The target is an XRE family transcriptional regulator from Skermanella, possibly a single domain of it.

Target sequence: MKTRSFRIDKRYYAYLRLVSDIKHALTQALAEEHAERGLTMADMARVLDVDRSHISRKLSGETNMTLETLADLAYALGRPVRVSLPPRDVESRQSGE

Starting antibody Fv, numbered sequentially along each chain: VH: QVQLQQPGTDLVKPGASVKLSCKASGYTITSYVIHWVKQRPGQGLEWIGNIIPRKGSTNQNEKFKNKATLTVDKSSSTAYMHLSSLTSEDSAVYYCAIMILFIKYWGQGTTLTVSS VL: DIVMTQSQKFMSTSVGDRVSVTCKASQNIGDEVAWYQQKPGQSPKALIYSADIRHSGVPDRFTGSGSGTDFTLTISDVQSEDLTEYFCEQYYSRLPTFGGGTKLEIK

All structures and binding effects described here are computed predictions, and none has been measured.

If VH F102Y/VL Y49A were introduced, binding would probably be about the same as for the parent, meaning the best design so far. VH Phe102 in CDR-H3 lies against target Lys23, Thr27 and Ser60, whereas tyrosine keeps only Ser60. Shortening the framework residue VL Tyr49 removes its own contact with target Ser60. These contacts appear dispensable at this stage, and the starting design remains the parent.

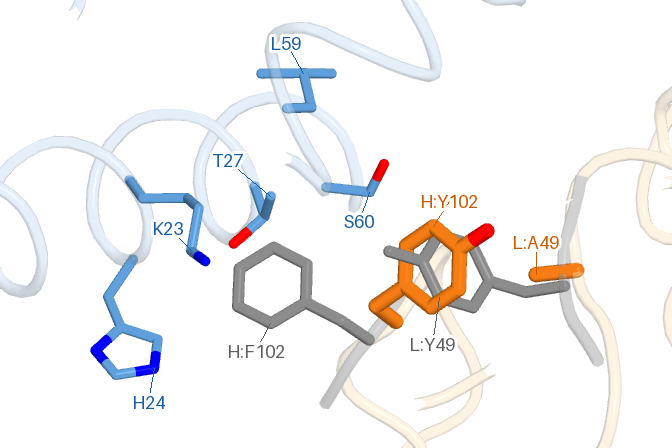
VH F102Y/VL Y49A near target Lys23, Thr27 and Ser60, with old side chains in gray, new ones in orange and target residues in blue. Dashes in these pictures mark polar contacts in a single prediction; a bond that most other predictions lack is treated as absent in the text.

After VH Y32H/R54K, the binder is predicted to lose affinity relative to the parent. In the parent, VH Tyr32 in CDR-H1 rests on target His24 and Gln28, and VH Arg54 in CDR-H2 forms a salt bridge with target Glu32. The variant cannot be placed reliably, so it is unclear whether the smaller ring or the altered basic group is responsible. Neither edit is kept.

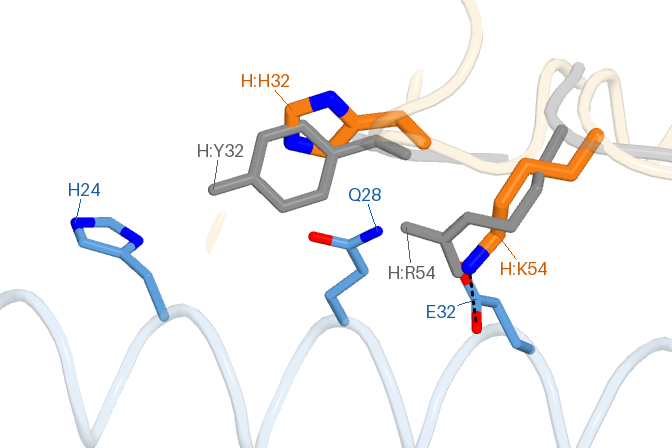
VH Y32H/R54K with target His24, Gln28 and Glu32.

With VH Y27S/L101P and VL D31H in place, the target is predicted to be engaged far better than by the parent. VL Asp31 in CDR-L1 only grazes the target, while histidine lies against target Arg52 and hydrogen-bonds to it. The VL Ser50 backbone also bonds to that arginine. VH Pro101 keeps the leucine's contact with target Met41 but gives up Leu59, and VH Phe102 now reaches both. VL Glu32 and Tyr49 lose their earlier contacts, and VH position 27 has no stable contact before or after. A better hold on target Arg52 and a rearranged CDR-H3 may both contribute. This variant becomes the parent.

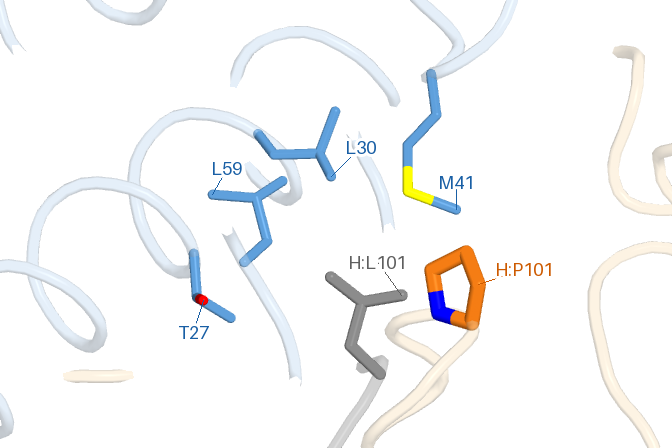
VH L101P with target Thr27, Leu30, Met41 and Leu59.

If VH S31N/P101S and VL S93G were introduced, binding would probably be weakened. VH Ser31 hydrogen-bonds to target His24 in this parent, but the larger asparagine merely brushes target Gln28. VH Ser101 still touches target Met41, although VH Phe102 no longer does, and VL position 93 keeps its backbone bond to target His34. The lost bond and aromatic contact may outweigh new contacts at target Thr27, Leu30 and Arg52. The parent is retained.

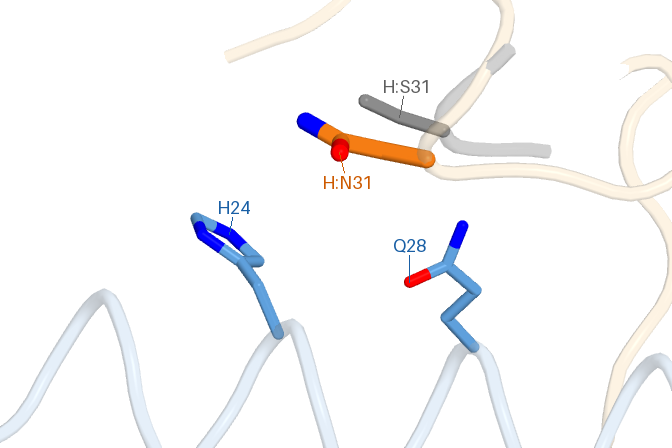
VH S31N with target His24 and Gln28.

After VH R54K/VL H31S, the binder is expected to show lower affinity than the parent. VL Ser31 preserves both the hydrogen bond and the packing with target Arg52. VH Lys54, however, loses the salt bridge to target Glu32 and only skims the surface. Arginine's longer reach and broad guanidinium group may suit this site better, despite the like charge of target Arg79 nearby. The edits are discarded.

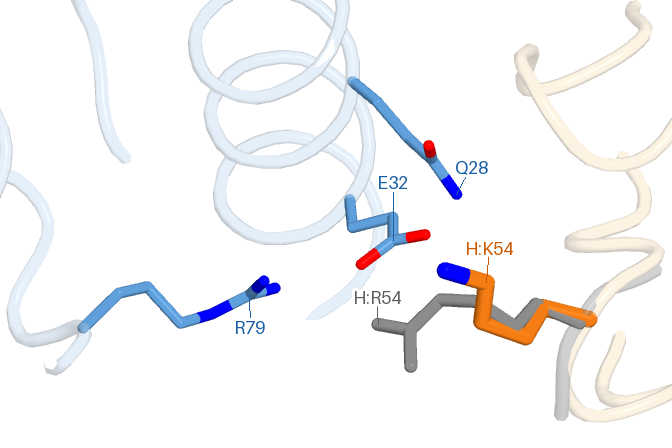
VH R54K with target Gln28, Glu32 and Arg79.

With VH I52R/F102H and VL Y91R in place, predicted engagement is far worse than for the parent. VH Ile52 normally sits on target Glu32, Ala35 and Glu36, VH Phe102 covers target Thr27, Met41, Leu59 and Ser60, and the VL Tyr91 backbone bonds to target His34. No dependable binding geometry emerges for the variant. Charged or polar groups may be costly to bury at these sites, but the individual effects are unresolved and the parent stands.

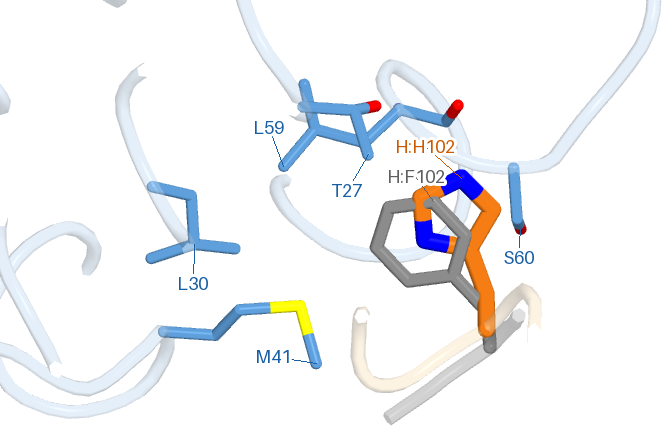
VH F102H, laid onto the parent's pose, with target Thr27, Met41, Leu59 and Ser60.

If VH R54D/VL H31T were introduced, binding would probably be compromised. VL Thr31 maintains the histidine's interactions with target Arg52. VH Asp54 has no stable contact, so the salt bridge to target Glu32 disappears, and neighboring VH Lys55 stops resting on target Glu36. An acidic residue is plausibly a poor match for these glutamates, and the variant is set aside.

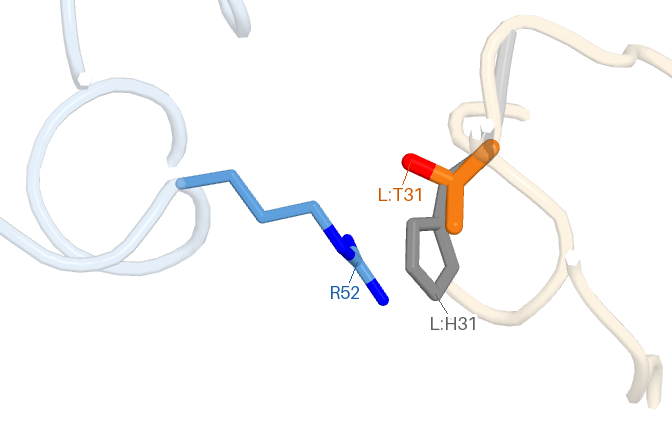
VL H31T with target Arg52.

After VH S31G/I103W and VL H55N, the binder is predicted to gain affinity over the parent. VH Gly31 bonds to target His24 through its backbone, replacing the serine's side-chain bond. VH Trp103 gives up the isoleucine's marginal contact with target Thr27, and VL position 55 has no steady contact in either form. Elsewhere, VL Ile53 meets target Ser53. Glycine may let CDR-H1 settle closer to the target helix, though the contacts do not identify the source of the gain. All three edits pass into the new parent.

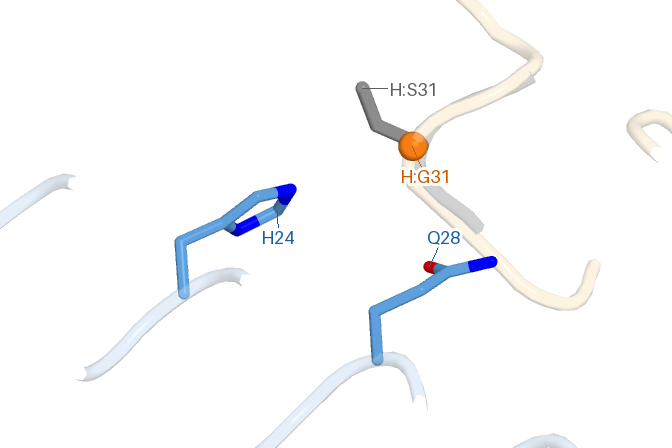
VH S31G with target His24 and Gln28.

With VH G31T/R54K and VL H31S in place, the target is expected to be engaged far less well than by the parent. VH Thr31 leans on target His24, and its backbone bond shifts to target Gln28. VH Lys54 keeps the salt bridge to target Glu32 in this variant, and VL Ser31 still touches target Arg52. The branched threonine may crowd CDR-H1, but these modest changes do not explain so large a loss. The parent is unchanged.

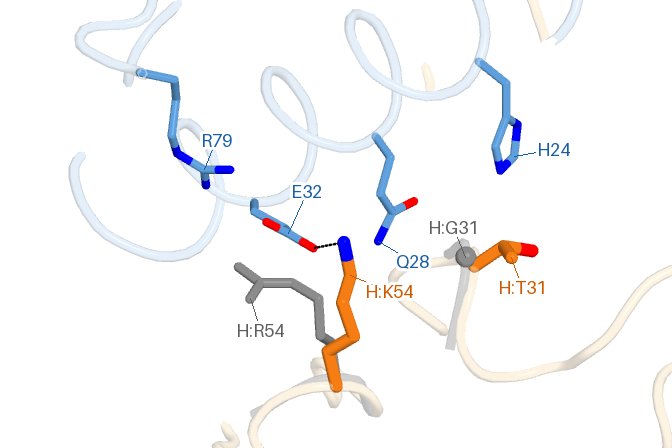
VH G31T/R54K with target His24, Gln28, Glu32 and Arg79.

If VH I34M/VL P96S were introduced, binding would probably be reduced. Neither position steadily touches the target before or after, yet CDR-H3 shifts. VH Pro101 exchanges target Met41 for Thr27 and Leu30, while VH Ile100 and Phe102 both leave target Thr27, the latter gaining Leu30. The original residues may support the shape of the binding loops, and both are retained.

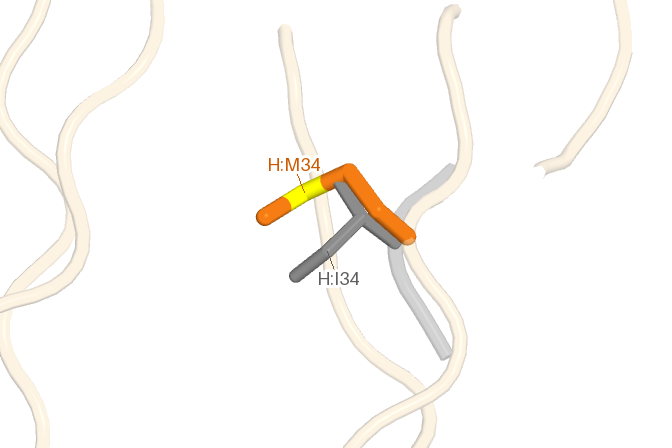
VH I34M, with no target residue close enough to be drawn.

After VH Y32I/N50E/N59G, the binder is predicted to suffer a large loss of affinity. In the parent, VH Tyr32 rests on target His24, VH Asn50 grazes target Ala35, and VH Asn59 hydrogen-bonds to the backbone of that alanine. The variant's placement is too uncertain to assign contacts. Removing the ring and the bonding amide, and adding an acid near an acidic stretch of helix, could each be harmful. None of these edits is adopted.

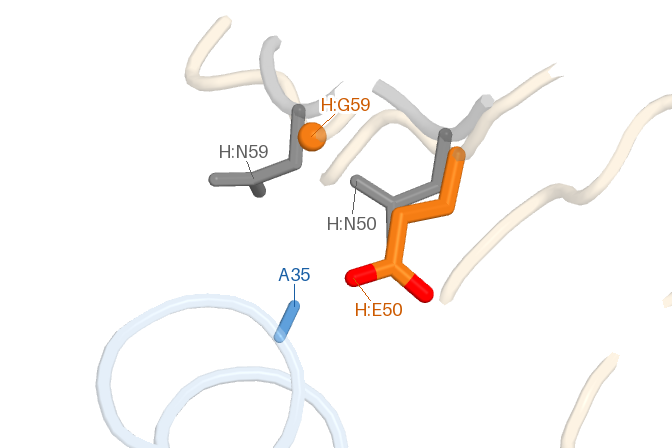
VH N50E/N59G, laid onto the parent's pose, with target Ala35.

With VL E32M/R94H in place, modelled engagement is much poorer than for the parent. VL Glu32 ordinarily touches target Thr40. VL Arg94 in CDR-L3 hydrogen-bonds to the target Ala35 backbone and extends along Glu36, Arg37 and Gly38, where the helix ends. Histidine is probably too short to do the same, although the variant's position on the target is unresolved. The parent is kept.

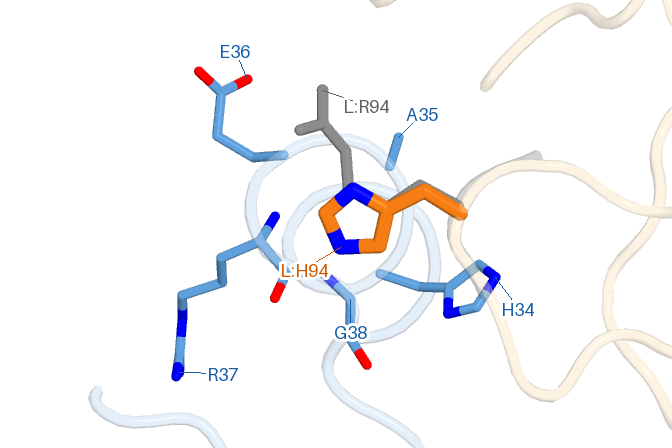
VL R94H with target Ala35, Glu36, Arg37 and Gly38.

If VH Y32I/VL R94P were introduced, binding would probably be impaired. VH Ile32 makes a backbone bond to target Gln28 but lacks the tyrosine's contact with His24. VL Pro94 touches only target Gly38 and, having no hydrogen-bond donor, cannot bond to the Ala35 backbone. Both substitutions appear to give up useful reach, and they are dropped.

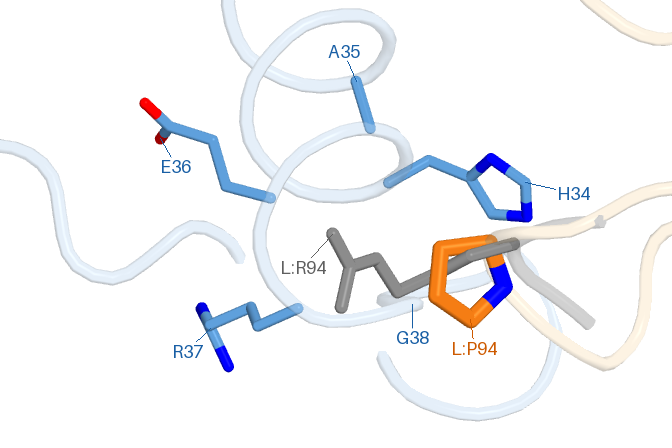
VL R94P with target Ala35, Glu36, Arg37 and Gly38.

After VH Y32F/I100V, the binder is expected to show far lower affinity than the parent. VH Phe32 leaves target His24 and only brushes Gln28, while the shorter VH Val100 contacts target Ala31 in place of Thr27. New contacts from VL Ile53 to target Ser56 and from the VL Tyr91 backbone to target His34 apparently do not compensate. The size of the loss is surprising for such conservative edits, and the parent stays.

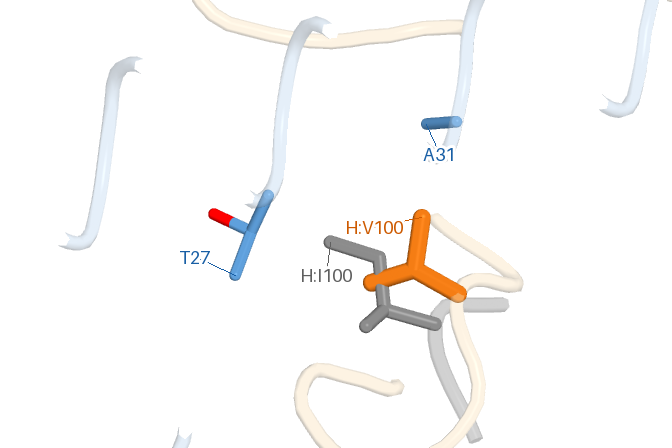
VH I100V with target Thr27 and Ala31.

With VH N50A and VL Y49K/R94K in place, the target is predicted to be bound far more weakly than by the parent. VH Ala50 loses a faint contact with target Ala35. VL Tyr49 lies against target Met41 and Ser56 in this parent, whereas lysine hardly reaches Ser56. VL Lys94 bonds to the backbone of target Glu36 instead of Ala35 and otherwise keeps only Arg37, suggesting that charge alone does not replace arginine. VH Thr30 also loses its backbone bond to target Gln28, and VH Pro101 leaves target Met41. The variant is discarded.

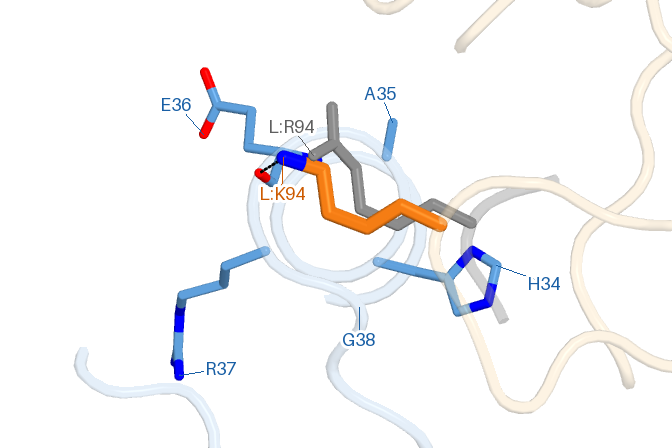
VL R94K with target Ala35, Glu36, Arg37 and Gly38.

If VH Y32F and VL Y49E/Y91T were introduced, binding would probably be diminished. Here VH Phe32 stays on target His24, and VL Thr91 makes a backbone bond to target His34, which the tyrosine only grazes in this parent. VL Glu49, however, has no stable contact, and a charged group may be a poor partner for target Met41. VH Thr30, Ile52 and Pro101 also lose contacts with target Gln28, Glu32 and Met41, respectively. The parent is retained.

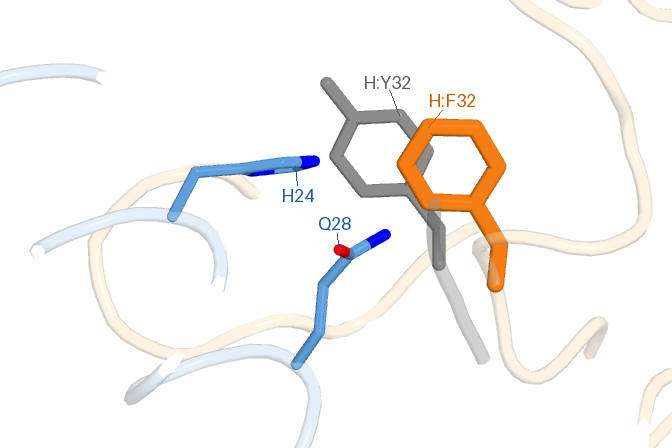
VH Y32F with target His24 and Gln28.

After VH P101L/K104L, the binder is predicted to show higher affinity than the parent. VH Leu101 trades the proline's contact with target Met41 for Thr27, Leu59 and Ser60, while VH Ile100 and Phe102 withdraw from that patch. VH Met99 gains target Ala31 and His34, and VH Arg54 gains target Gln28. VH position 104 has no steady contact before or after. Because the earlier large gain included the reverse edit, L101P, the preference at VH position 101 may depend on its surroundings, or the accompanying edits may drive the gains. This variant becomes the parent.

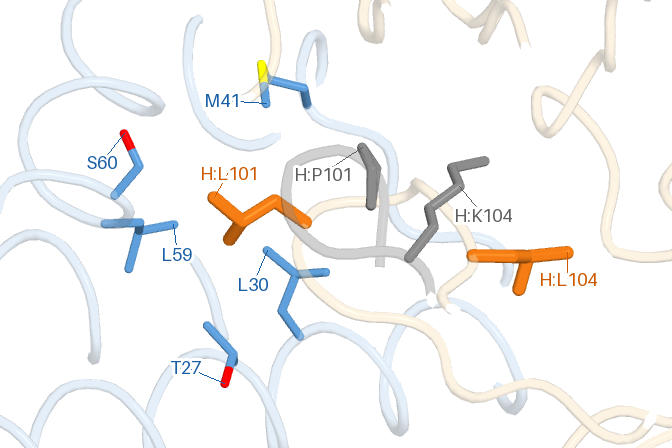
VH P101L/K104L with target Thr27, Met41, Leu59 and Ser60.

With VH G31S/W103I and VL H31S in place, the target is predicted to be engaged about as well as by the parent. VH Ser31 keeps the backbone bond to target His24 and adds a side-chain bond, VL Ser31 still touches target Arg52, and VH position 103 remains without a stable contact. VH Tyr32 and Val33 replace VH Thr30 and Arg54 as partners of target Gln28. The result suggests that VH Gly31, VH Trp103 and VL His31 are not essential in this background. The parent is kept.

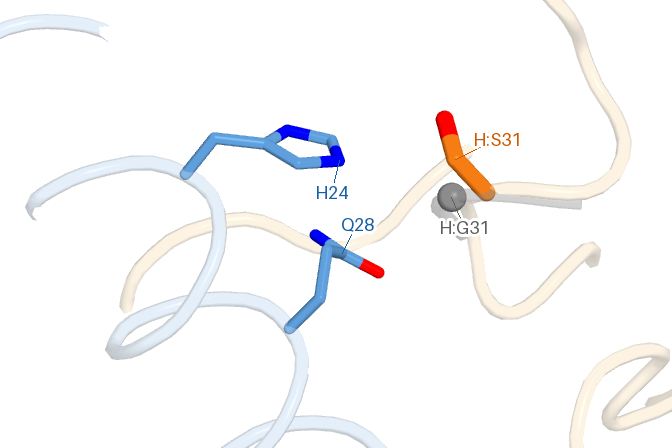
VH G31S with target His24 and Gln28.

The best design overall carries VH Y27S/S31G/I103W/K104L and VL D31H/H55N, with VH position 101 restored to leucine. It is predicted to bind far better than the starting design, and its interface is modelled with confidence.

Final design: VH: QVQLQQPGTDLVKPGASVKLSCKASGSTITGYVIHWVKQRPGQGLEWIGNIIPRKGSTNQNEKFKNKATLTVDKSSSTAYMHLSSLTSEDSAVYYCAIMILFWLYWGQGTTLTVSS VL: DIVMTQSQKFMSTSVGDRVSVTCKASQNIGHEVAWYQQKPGQSPKALIYSADIRNSGVPDRFTGSGSGTDFTLTISDVQSEDLTEYFCEQYYSRLPTFGGGTKLEIK

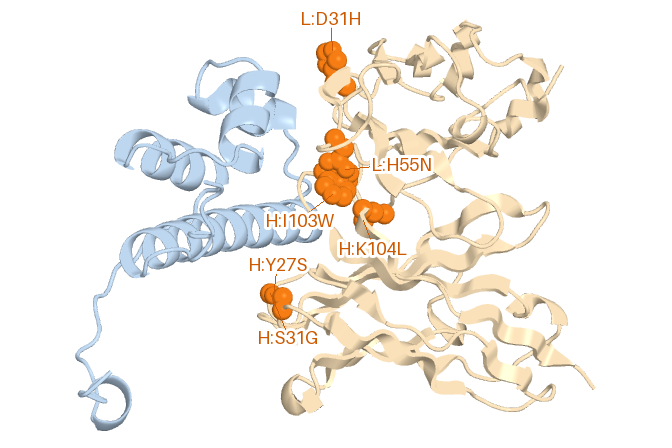
The final complex, with the target in pale blue, the binder in pale orange and side chains that differ from the start as orange spheres.

The predictions favor a binder that follows the target helix from His24 to Glu36, with the caveat that no variant isolates a single edit. Near target His24 and Gln28, they favor glycine or serine at VH position 31 and tyrosine at VH position 32. Target Glu32 and Glu36 are matched by the basic VH Arg54 and Lys55, with nonpolar VH Ile52 alongside. The target Ala35 backbone accepts hydrogen bonds from VH Asn59 and VL Arg94.

In CDR-H3, the favored side chains are hydrophobic. VH Met99, Leu101 and Phe102 together cover a surface that includes target Thr27, Leu30, Ala31, His34, Met41 and Leu59. On the light chain, VL Tyr49 lies against target Met41 and Ser56. Target Arg52 is held by a salt bridge from VL Asp52, hydrogen bonds from VL Ser50 and a neutral polar residue, histidine or serine, at VL position 31.

Replacements for VH Tyr32, VH Arg54 and VL Arg94 are best avoided, since every variant containing one has lower predicted affinity, even when the substitution is conservative. The predictions also disfavor variants with residues larger than serine at VH position 31, new acids in CDR-H2, a charge at VL position 49, or histidine in place of VH Phe102. Positions without a direct contact, such as VH Ile34 and VL Pro96, cannot be assumed free to change.